# Side-chain swaps in a minibinder against ribosomal protein uS10

A site built from helix, strand and loop poses a mixed chemical problem: a binder must accommodate nonpolar side chains, backbone polar groups and charges side by side. Here a 93-residue minibinder meets such a site on small ribosomal subunit protein uS10 from Lachnoclostridium phytofermentans. All structures and binding effects below are computed, not measured.

Target sequence: MANQVMRITLKAYDHHLIDASAGKIIETVKKTGSKVSGPVPLPTKKEIVTVLRAVHKYKDSREQFEQRTHKRLIDIIAPTQKTVDALSRLEMPAGVYIDIKMKAK

Starting binder and first lead: SSDEEAEAIIEALLEFAQQLVEPEEADEGGDVFASRRRHRRHILRGLLMGAWEIASSTSRAKQLELKEEEVEDFIQRGDFAALLARLQAFLAQ

A model of the two together, with the target as the first chain:
């Protein structure tokens, strides 16, 4: 089989959630016999979210919240059908976004 | 040759996608089933977009007749079976 790499990028607002999810993915991949690299923490993206308070008596009532998007990178080297099948059955919490890219290596 | 290696990778990715593209029985599953369907779609997107990107880098890319916008449209519509068939046809040429 040609050498391919499945690159999984995880994103979440909760770092406990993303680390737990990354661990579950890595454990699952290892059980199927595929080699895995990571999880590699990528730079956290910070965003400022401004919310207007509708019940406030003043016209210009605002609150600002900092949202952090945590990122983790996982590479699976030469995944097999067993690996892909196991990944497709994983339960992921709704707060974890998954982006999957395939690379030729 | 590098084209031979690229096409072997495309073939493997399409075989992975073929196993996932068949819809499970549609039902009103709870959050668990919704999570698995979302996860499955993310995997399918990665497999098929990856296959398309590799195909676009080969010397046969002109025969692909499939632009990035069209691939994204298939994915957005969730028509993974049609996208898979287009990529399989490219490989079979």
């Amino acid at each position: 089989m040609a050498n391919q790499v499945m690159r999984i990028t995880l994103k979440a607002y909760d770092h406990h959630l993303i680390d737990a999810s990354a661990g579950k993915i890595i454990e699952t991949v290892k059980k199927t016999g595929s080699k895995v690299s990571g999880p590699v923490p990528l730079p956290t993206k910070k965003e400022i979210v401004t919310v207007l308070r509708a019940v406030h008596k003043y016209k210009d009532s605002r609150e600002q919240f900092e949202q952090r998007t945590h990122k983790r990178l996982i590479d699976i080297i030469a995944p097999t059908q067993k690996t892909v099948d196991a990944l497709s059955r994983l339960e992921m919490p709704a707060g974890v976004y998954i982006d999957i890219k395939m690379k030729a290596k | 040759s590098s084209d031979e290696e690229a096409e072997a990778i495309i073939e493997a990715l399409l075989e992975f996608a073929q196993q996932l593209v068949e819809p499970e029985e549609a039902d009103e599953g709870g959050d668990v089933f919704a999570s698995r369907r979302r996860h499955r779609r993310h995997i399918l997107r990665g497999l098929l977009m990856g296959a398309w990107e590799i195909a676009s880098s080969t010397s046969r890319a002109k025969q692909l007749e499939l632009k990035e916008e069209e691939v994204e449209d298939f994915i957005q519509r969730g028509d993974f079976a049609a996208l898979l068939a287009r990529l399989q046809a490219f490989l079979a040429q």

## Round 1: F16L/Q19S/L20A

In the binder's first helix, Phe16 rests on target Thr80, Gln81 and Val84, Gln19 meets Gln81, and Leu20 grazes Val84 and Ser88. With F16L/Q19S/L20A, predicted binding comes out weaker than for the current lead. No reliable pose emerges, but shrinking all three side chains plausibly uncovers the target helix.

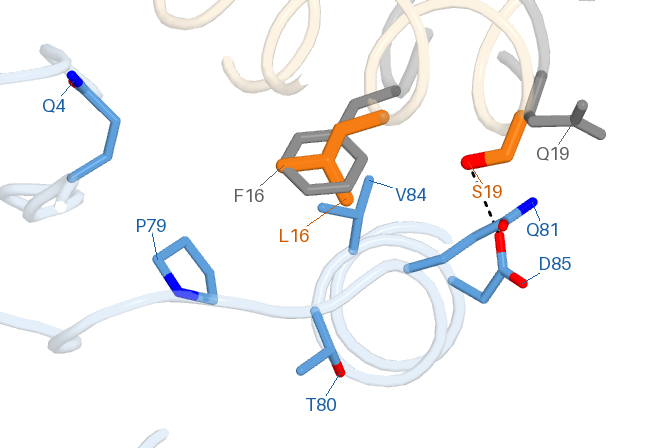
F16L/Q19S near target Thr80, Gln81 and Val84, with old side chains gray, new ones orange and target residues blue. Here and below, any dashes link polar atoms that lie close in one sampled model; the text goes by what most predictions agree on, which may be fewer bonds.

## Round 2: L13Y/V32K/R45K

Binder Leu13 lies against target Met102, Val32 brushes target Glu91, and Arg45 has no steady partner. L13Y/V32K/R45K is a predicted loss for binding. The complex is too uncertain to show which swap is responsible.

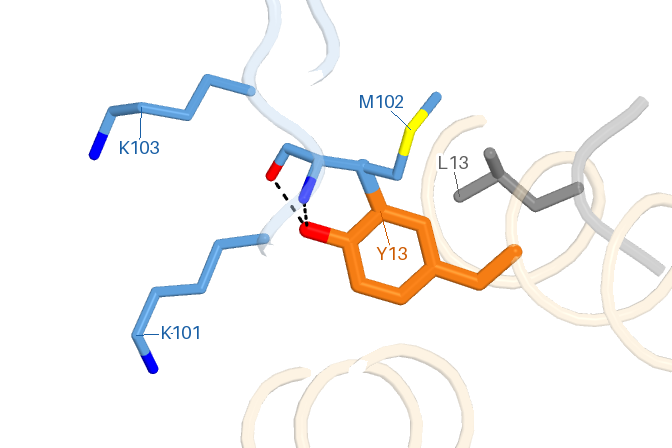
L13Y beside target Lys101, Met102 and Lys103.

## Round 3: F16L/L20F

These swaps move the binder's aromatic ring from position 16, over target Thr80, Gln81 and Val84, to the lightly engaged position 20. The variant shows reduced computed binding. Its placement is unresolved, though the result suggests that a ring one turn along cannot replace Phe16.

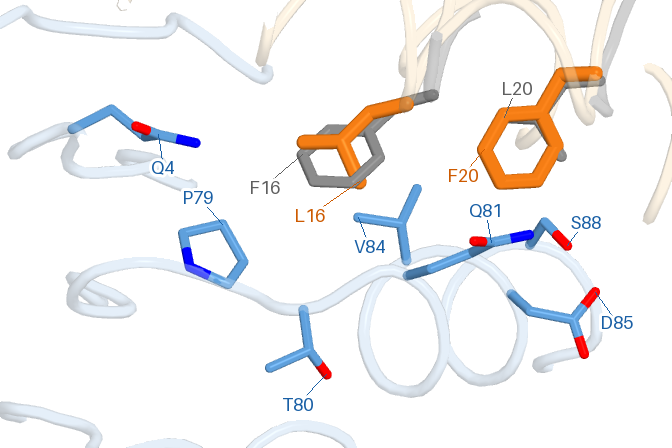
F16L/L20F near target Gln81, Val84 and Ser88.

## Round 4: I43Y

Ile43, in the binder's second helix, contacts target Leu87, Ser88 and Ile100. The I43Y variant is modelled as a worse binder than the current lead. No dependable pose results; tyrosine may be too bulky or polar for this largely aliphatic patch.

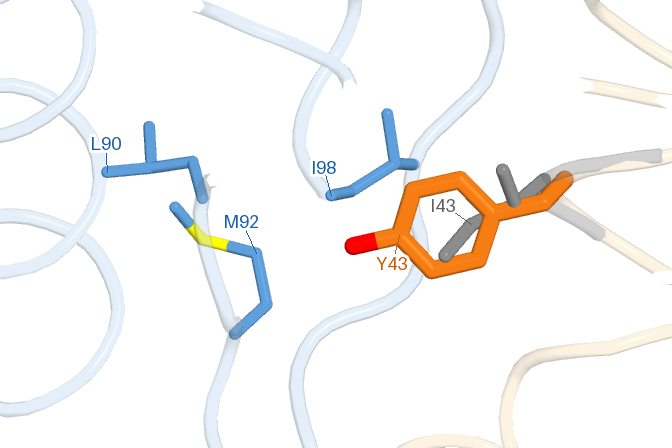
I43Y near target Leu90, Met92 and Ile98, with the old binder laid onto the new pose.

## Round 5: Q19Y

Binder Gln19 leans on target Gln81. The Q19Y variant is expected to bind less avidly than the current lead. The geometry is uncertain, but a flexible amide may suit this polar neighbour better than a large ring.

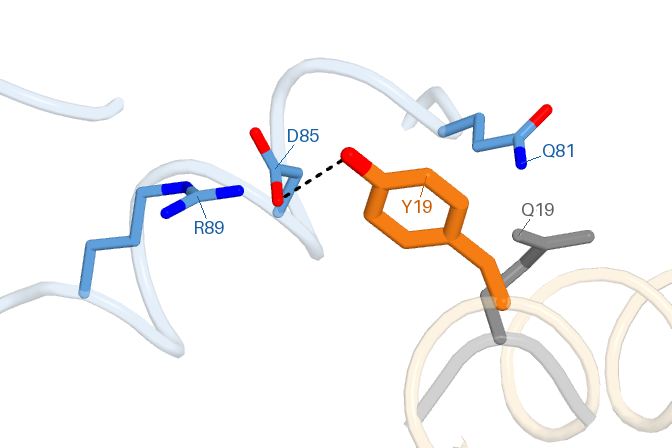
Q19Y with target Gln81, Asp85 and Arg89.

## Round 6: I9M/E15P

Binder Ile9 touches target Ala2 and Ala104, while Glu15 skims target Gln81. The prediction marks I9M/E15P as affinity-reducing. There is no trustworthy pose to inspect, although proline, lacking a backbone amide hydrogen, could disrupt the first helix.

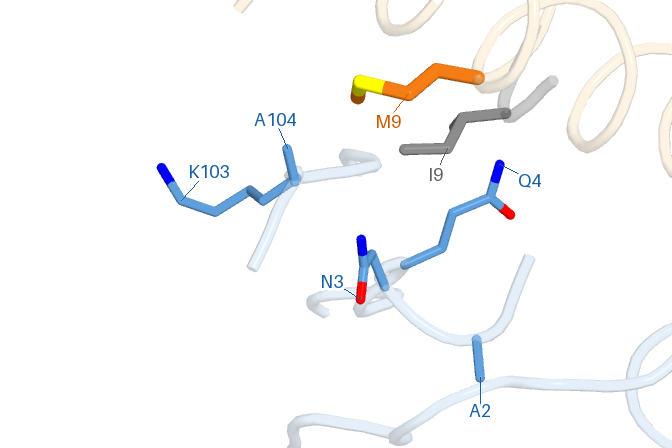
I9M among target Ala2, Gln4 and Ala104.

## Round 7: H39M/H42K

Binder His39 hydrogen-bonds to the backbone of target Leu87 and contacts Ser88 and Ile98. Binder His42 lies on target Tyr97 and bonds to the Ile98 backbone. With H39M/H42K, predicted binding comes out far stronger, and the variant becomes the current lead.

Met39 settles against target Ser88, Met92 and Ile98, while Lys42 keeps the backbone bond and rests on Ile98. Flexible, nonpolar methionine probably suits these surroundings better than histidine, though neither swap is tested alone.

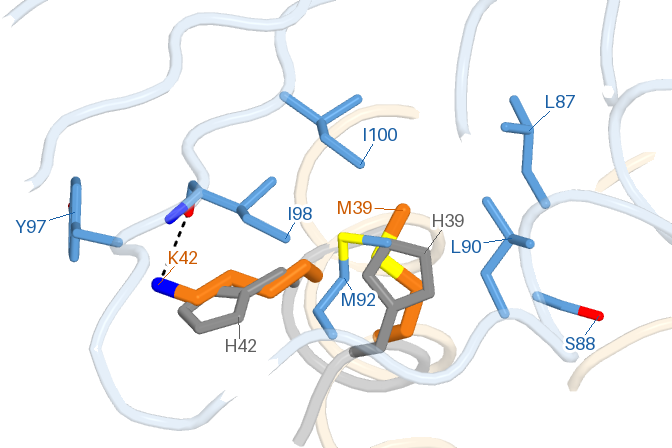
H39M/H42K with target Ser88, Met92, Tyr97 and Ile98.

## Round 8: E15L/M39Q

Binder Glu15 only skirts target Gln81, whereas Met39 engages target Ser88, Met92 and Ile98. E15L/M39Q is a large predicted loss for binding. Leu15 stays peripheral, and Gln39 bonds to the target Leu87 backbone but gives up Met92 and Ile98. Since glutamine resembles methionine in size, its polarity is the likelier problem.

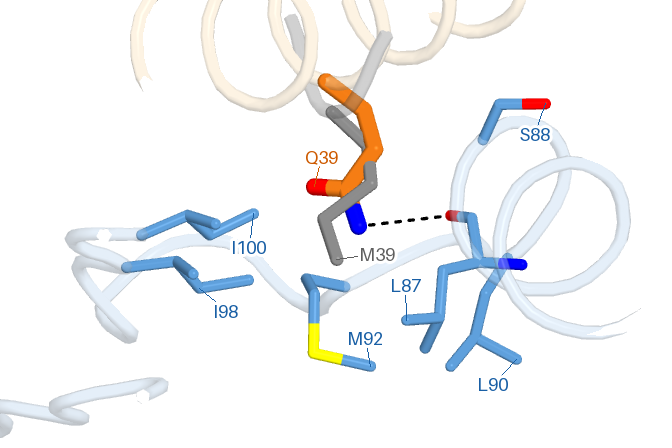
M39Q beside target Leu87, Met92 and Ile98.

## Round 9: A12Q/F33S/G46A

Binder Ala12 scarcely reaches target Gln4, loop residue Phe33 has no stable contact, and Gly46 grazes target Ile100 and Met102. The A12Q/F33S/G46A variant shows improved computed binding and is carried forward.

Gln12 now meets target Met1, Ser33 approaches Glu91, and Ala46 sits on Ile100 and Lys101. Alanine may fill a small gap and steady the second helix, but the three contributions cannot be separated.

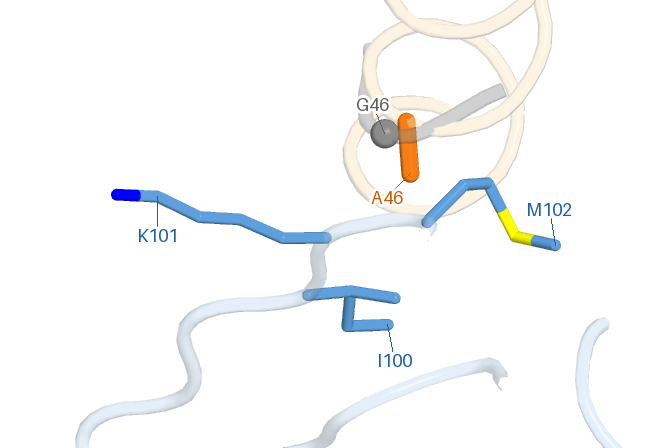
G46A opposite target Ile100, Lys101 and Met102.

## Round 10: R38Y/K42I

Binder Arg38 brushes target Met92; Lys42 contacts target Ile98 and Ile100 and bonds to the Ile98 backbone. R38Y/K42I is modelled as about as good a binder as the current lead, which is retained. Tyr38 makes only glancing contacts, and Ile42 keeps the packing without the bond, suggesting that this bond is dispensable.

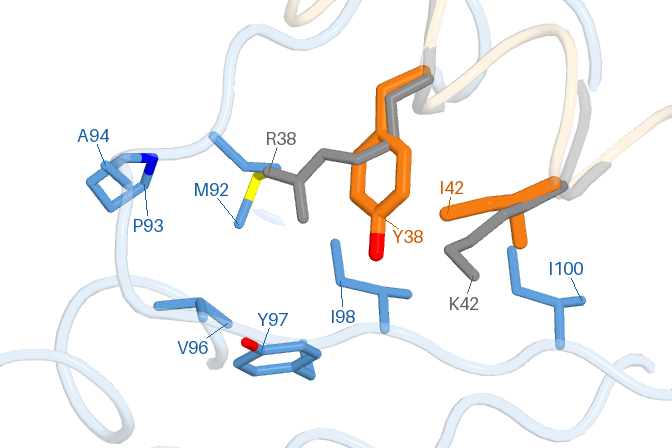
R38Y/K42I near target Tyr97, Ile98 and Ile100.

## Round 11: R36Q/R40S/I43Y

Binder Arg36 lies along target Arg89 and Glu91, Arg40 skims Ser88, and Ile43 covers Leu87 and Ser88. The R36Q/R40S/I43Y variant is expected to bind less avidly than the current lead.

Tyr43 additionally reaches target Met6 and Ile100, but Gln36 hardly engages, and binder Ser35 and Lys42 lose their bonds to the target backbone. The ring may displace the helix, consistent with round 4, though losing the arginines could also matter.

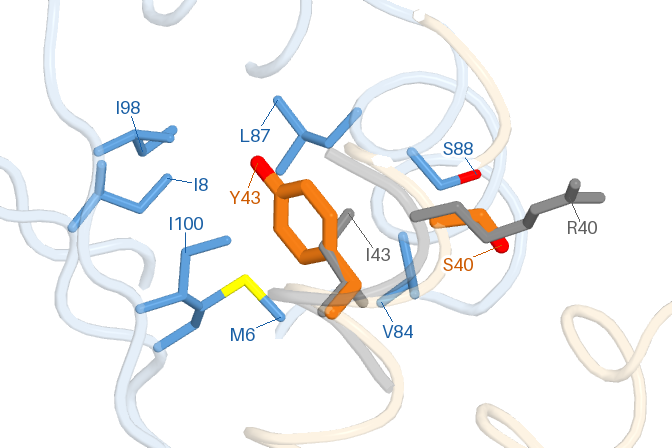
R40S/I43Y with target Met6, Leu87, Ser88 and Ile100.

## Round 12: I9S

Binder Ile9 now rests on target Gln4. The prediction marks I9S as roughly affinity-neutral, and the lead stands. Ser9 only grazes target Ala2 and Gln4, while binder Ala8 and Leu13 pick up target Met1 and Gln4, perhaps compensating.

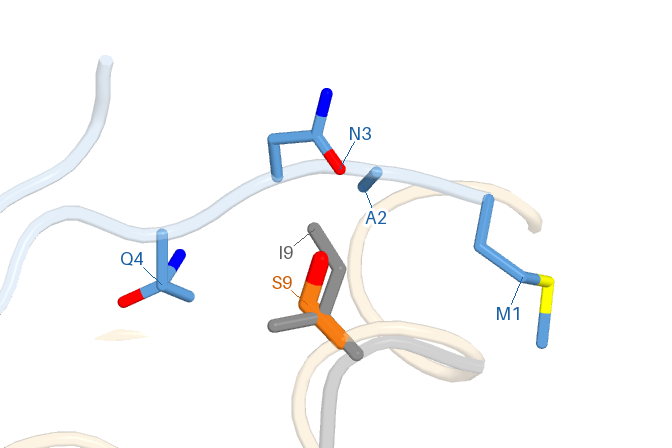
I9S near target Met1, Ala2 and Gln4.

## Round 13: P23E

Pro23, in the binder's first helix, has no lasting target contact. With P23E, predicted binding comes out stronger, giving a new lead. Glu23 forms a salt bridge with target Arg89, which apparently outweighs the like charge of nearby target Asp85. Removing proline may also help the helix.

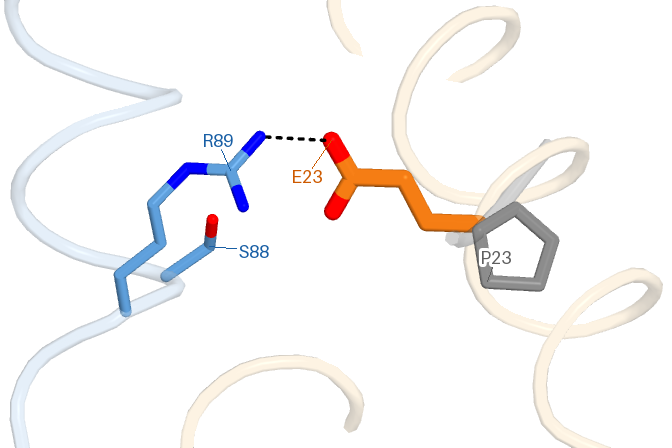
P23E beside target Ser88 and Arg89.

## Round 14: Q12I/I54M

Binder Gln12 contacts target Met1, and Ile54 just reaches target Gln4. Q12I/I54M is about binding-neutral in the prediction and is not kept. Ile12 brushes target Ala2 and Gln4, and Met54 brushes Ala104, suggesting that these contacts with the target's termini matter little.

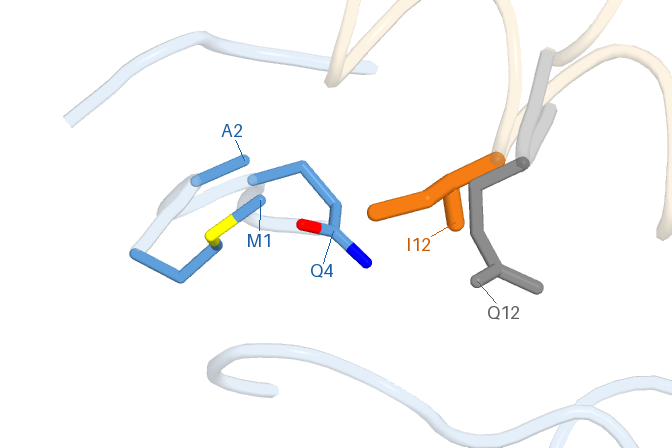
Q12I near target Met1, Ala2 and Gln4.

## Round 15: M39S/K42Y

In the current lead, Met39 nestles against target Leu87, Ser88 and Ile100, while Lys42 touches target Ile98 and bonds to its backbone. The M39S/K42Y variant shows greatly reduced computed binding. Ser39 trades that packing for a bond to the target Leu90 backbone, and Tyr42 hardly meets Ile98 or Ile100. Lost nonpolar contact at both positions is the probable cause.

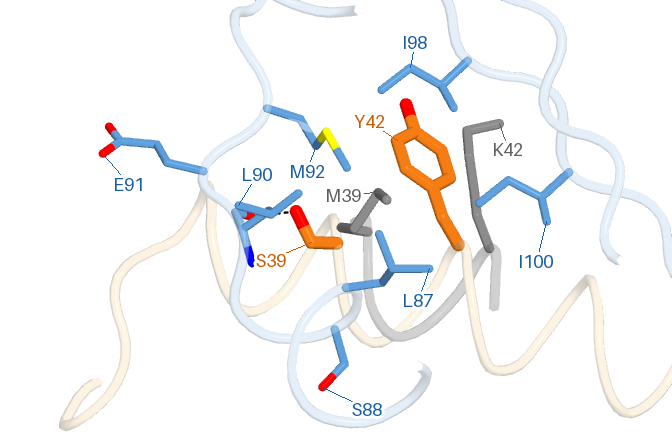
M39S/K42Y with target Leu87, Leu90, Ile98 and Ile100.

## The combination A12Q/P23E/F33S/H39M/H42K/G46A

The best design carries the swaps of rounds 7, 9 and 13. It has a confidently modelled interface and is predicted to bind far better than the start.

Final sequence: SSDEEAEAIIEQLLEFAQQLVEEEEADEGGDVSASRRRMRRKILRALLMGAWEIASSTSRAKQLELKEEEVEDFIQRGDFAALLARLQAFLAQ

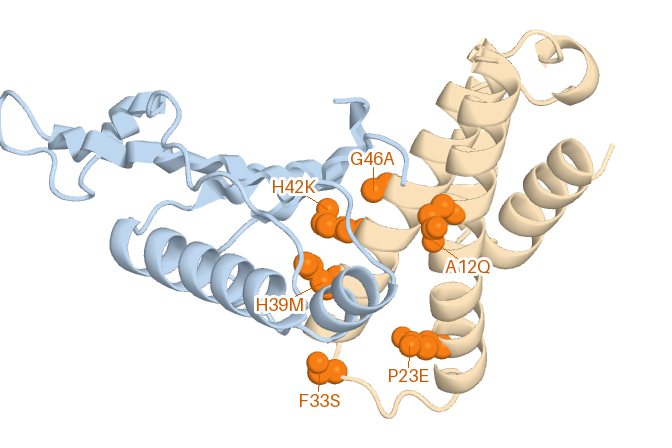
The final complex, with the target pale blue, the binder pale orange and side chains that differ from the start as orange spheres.

The predictions favor a nonpolar face on the second helix over target Leu87, Ile98 and Ile100, with methionine at binder position 39, isoleucine at 43 and alanine at 46. Position 42 appears to need aliphatic packing, from lysine or isoleucine. On the first helix, they favor Phe16 and Gln19 against the target helix and glutamate at 23 opposite target Arg89. Binder Leu13 and Leu47 cover target Met102, while positions 9 and 12 seem tolerant.

They disfavor tyrosine at 19 or 43 and, on the evidence of combined swaps, a smaller residue at 16 or proline within the first helix. Above all, they point away from polar residues at 39: histidine, glutamine and serine each find a backbone hydrogen bond there, yet each belongs to a design predicted to bind far more weakly than its methionine-bearing counterpart.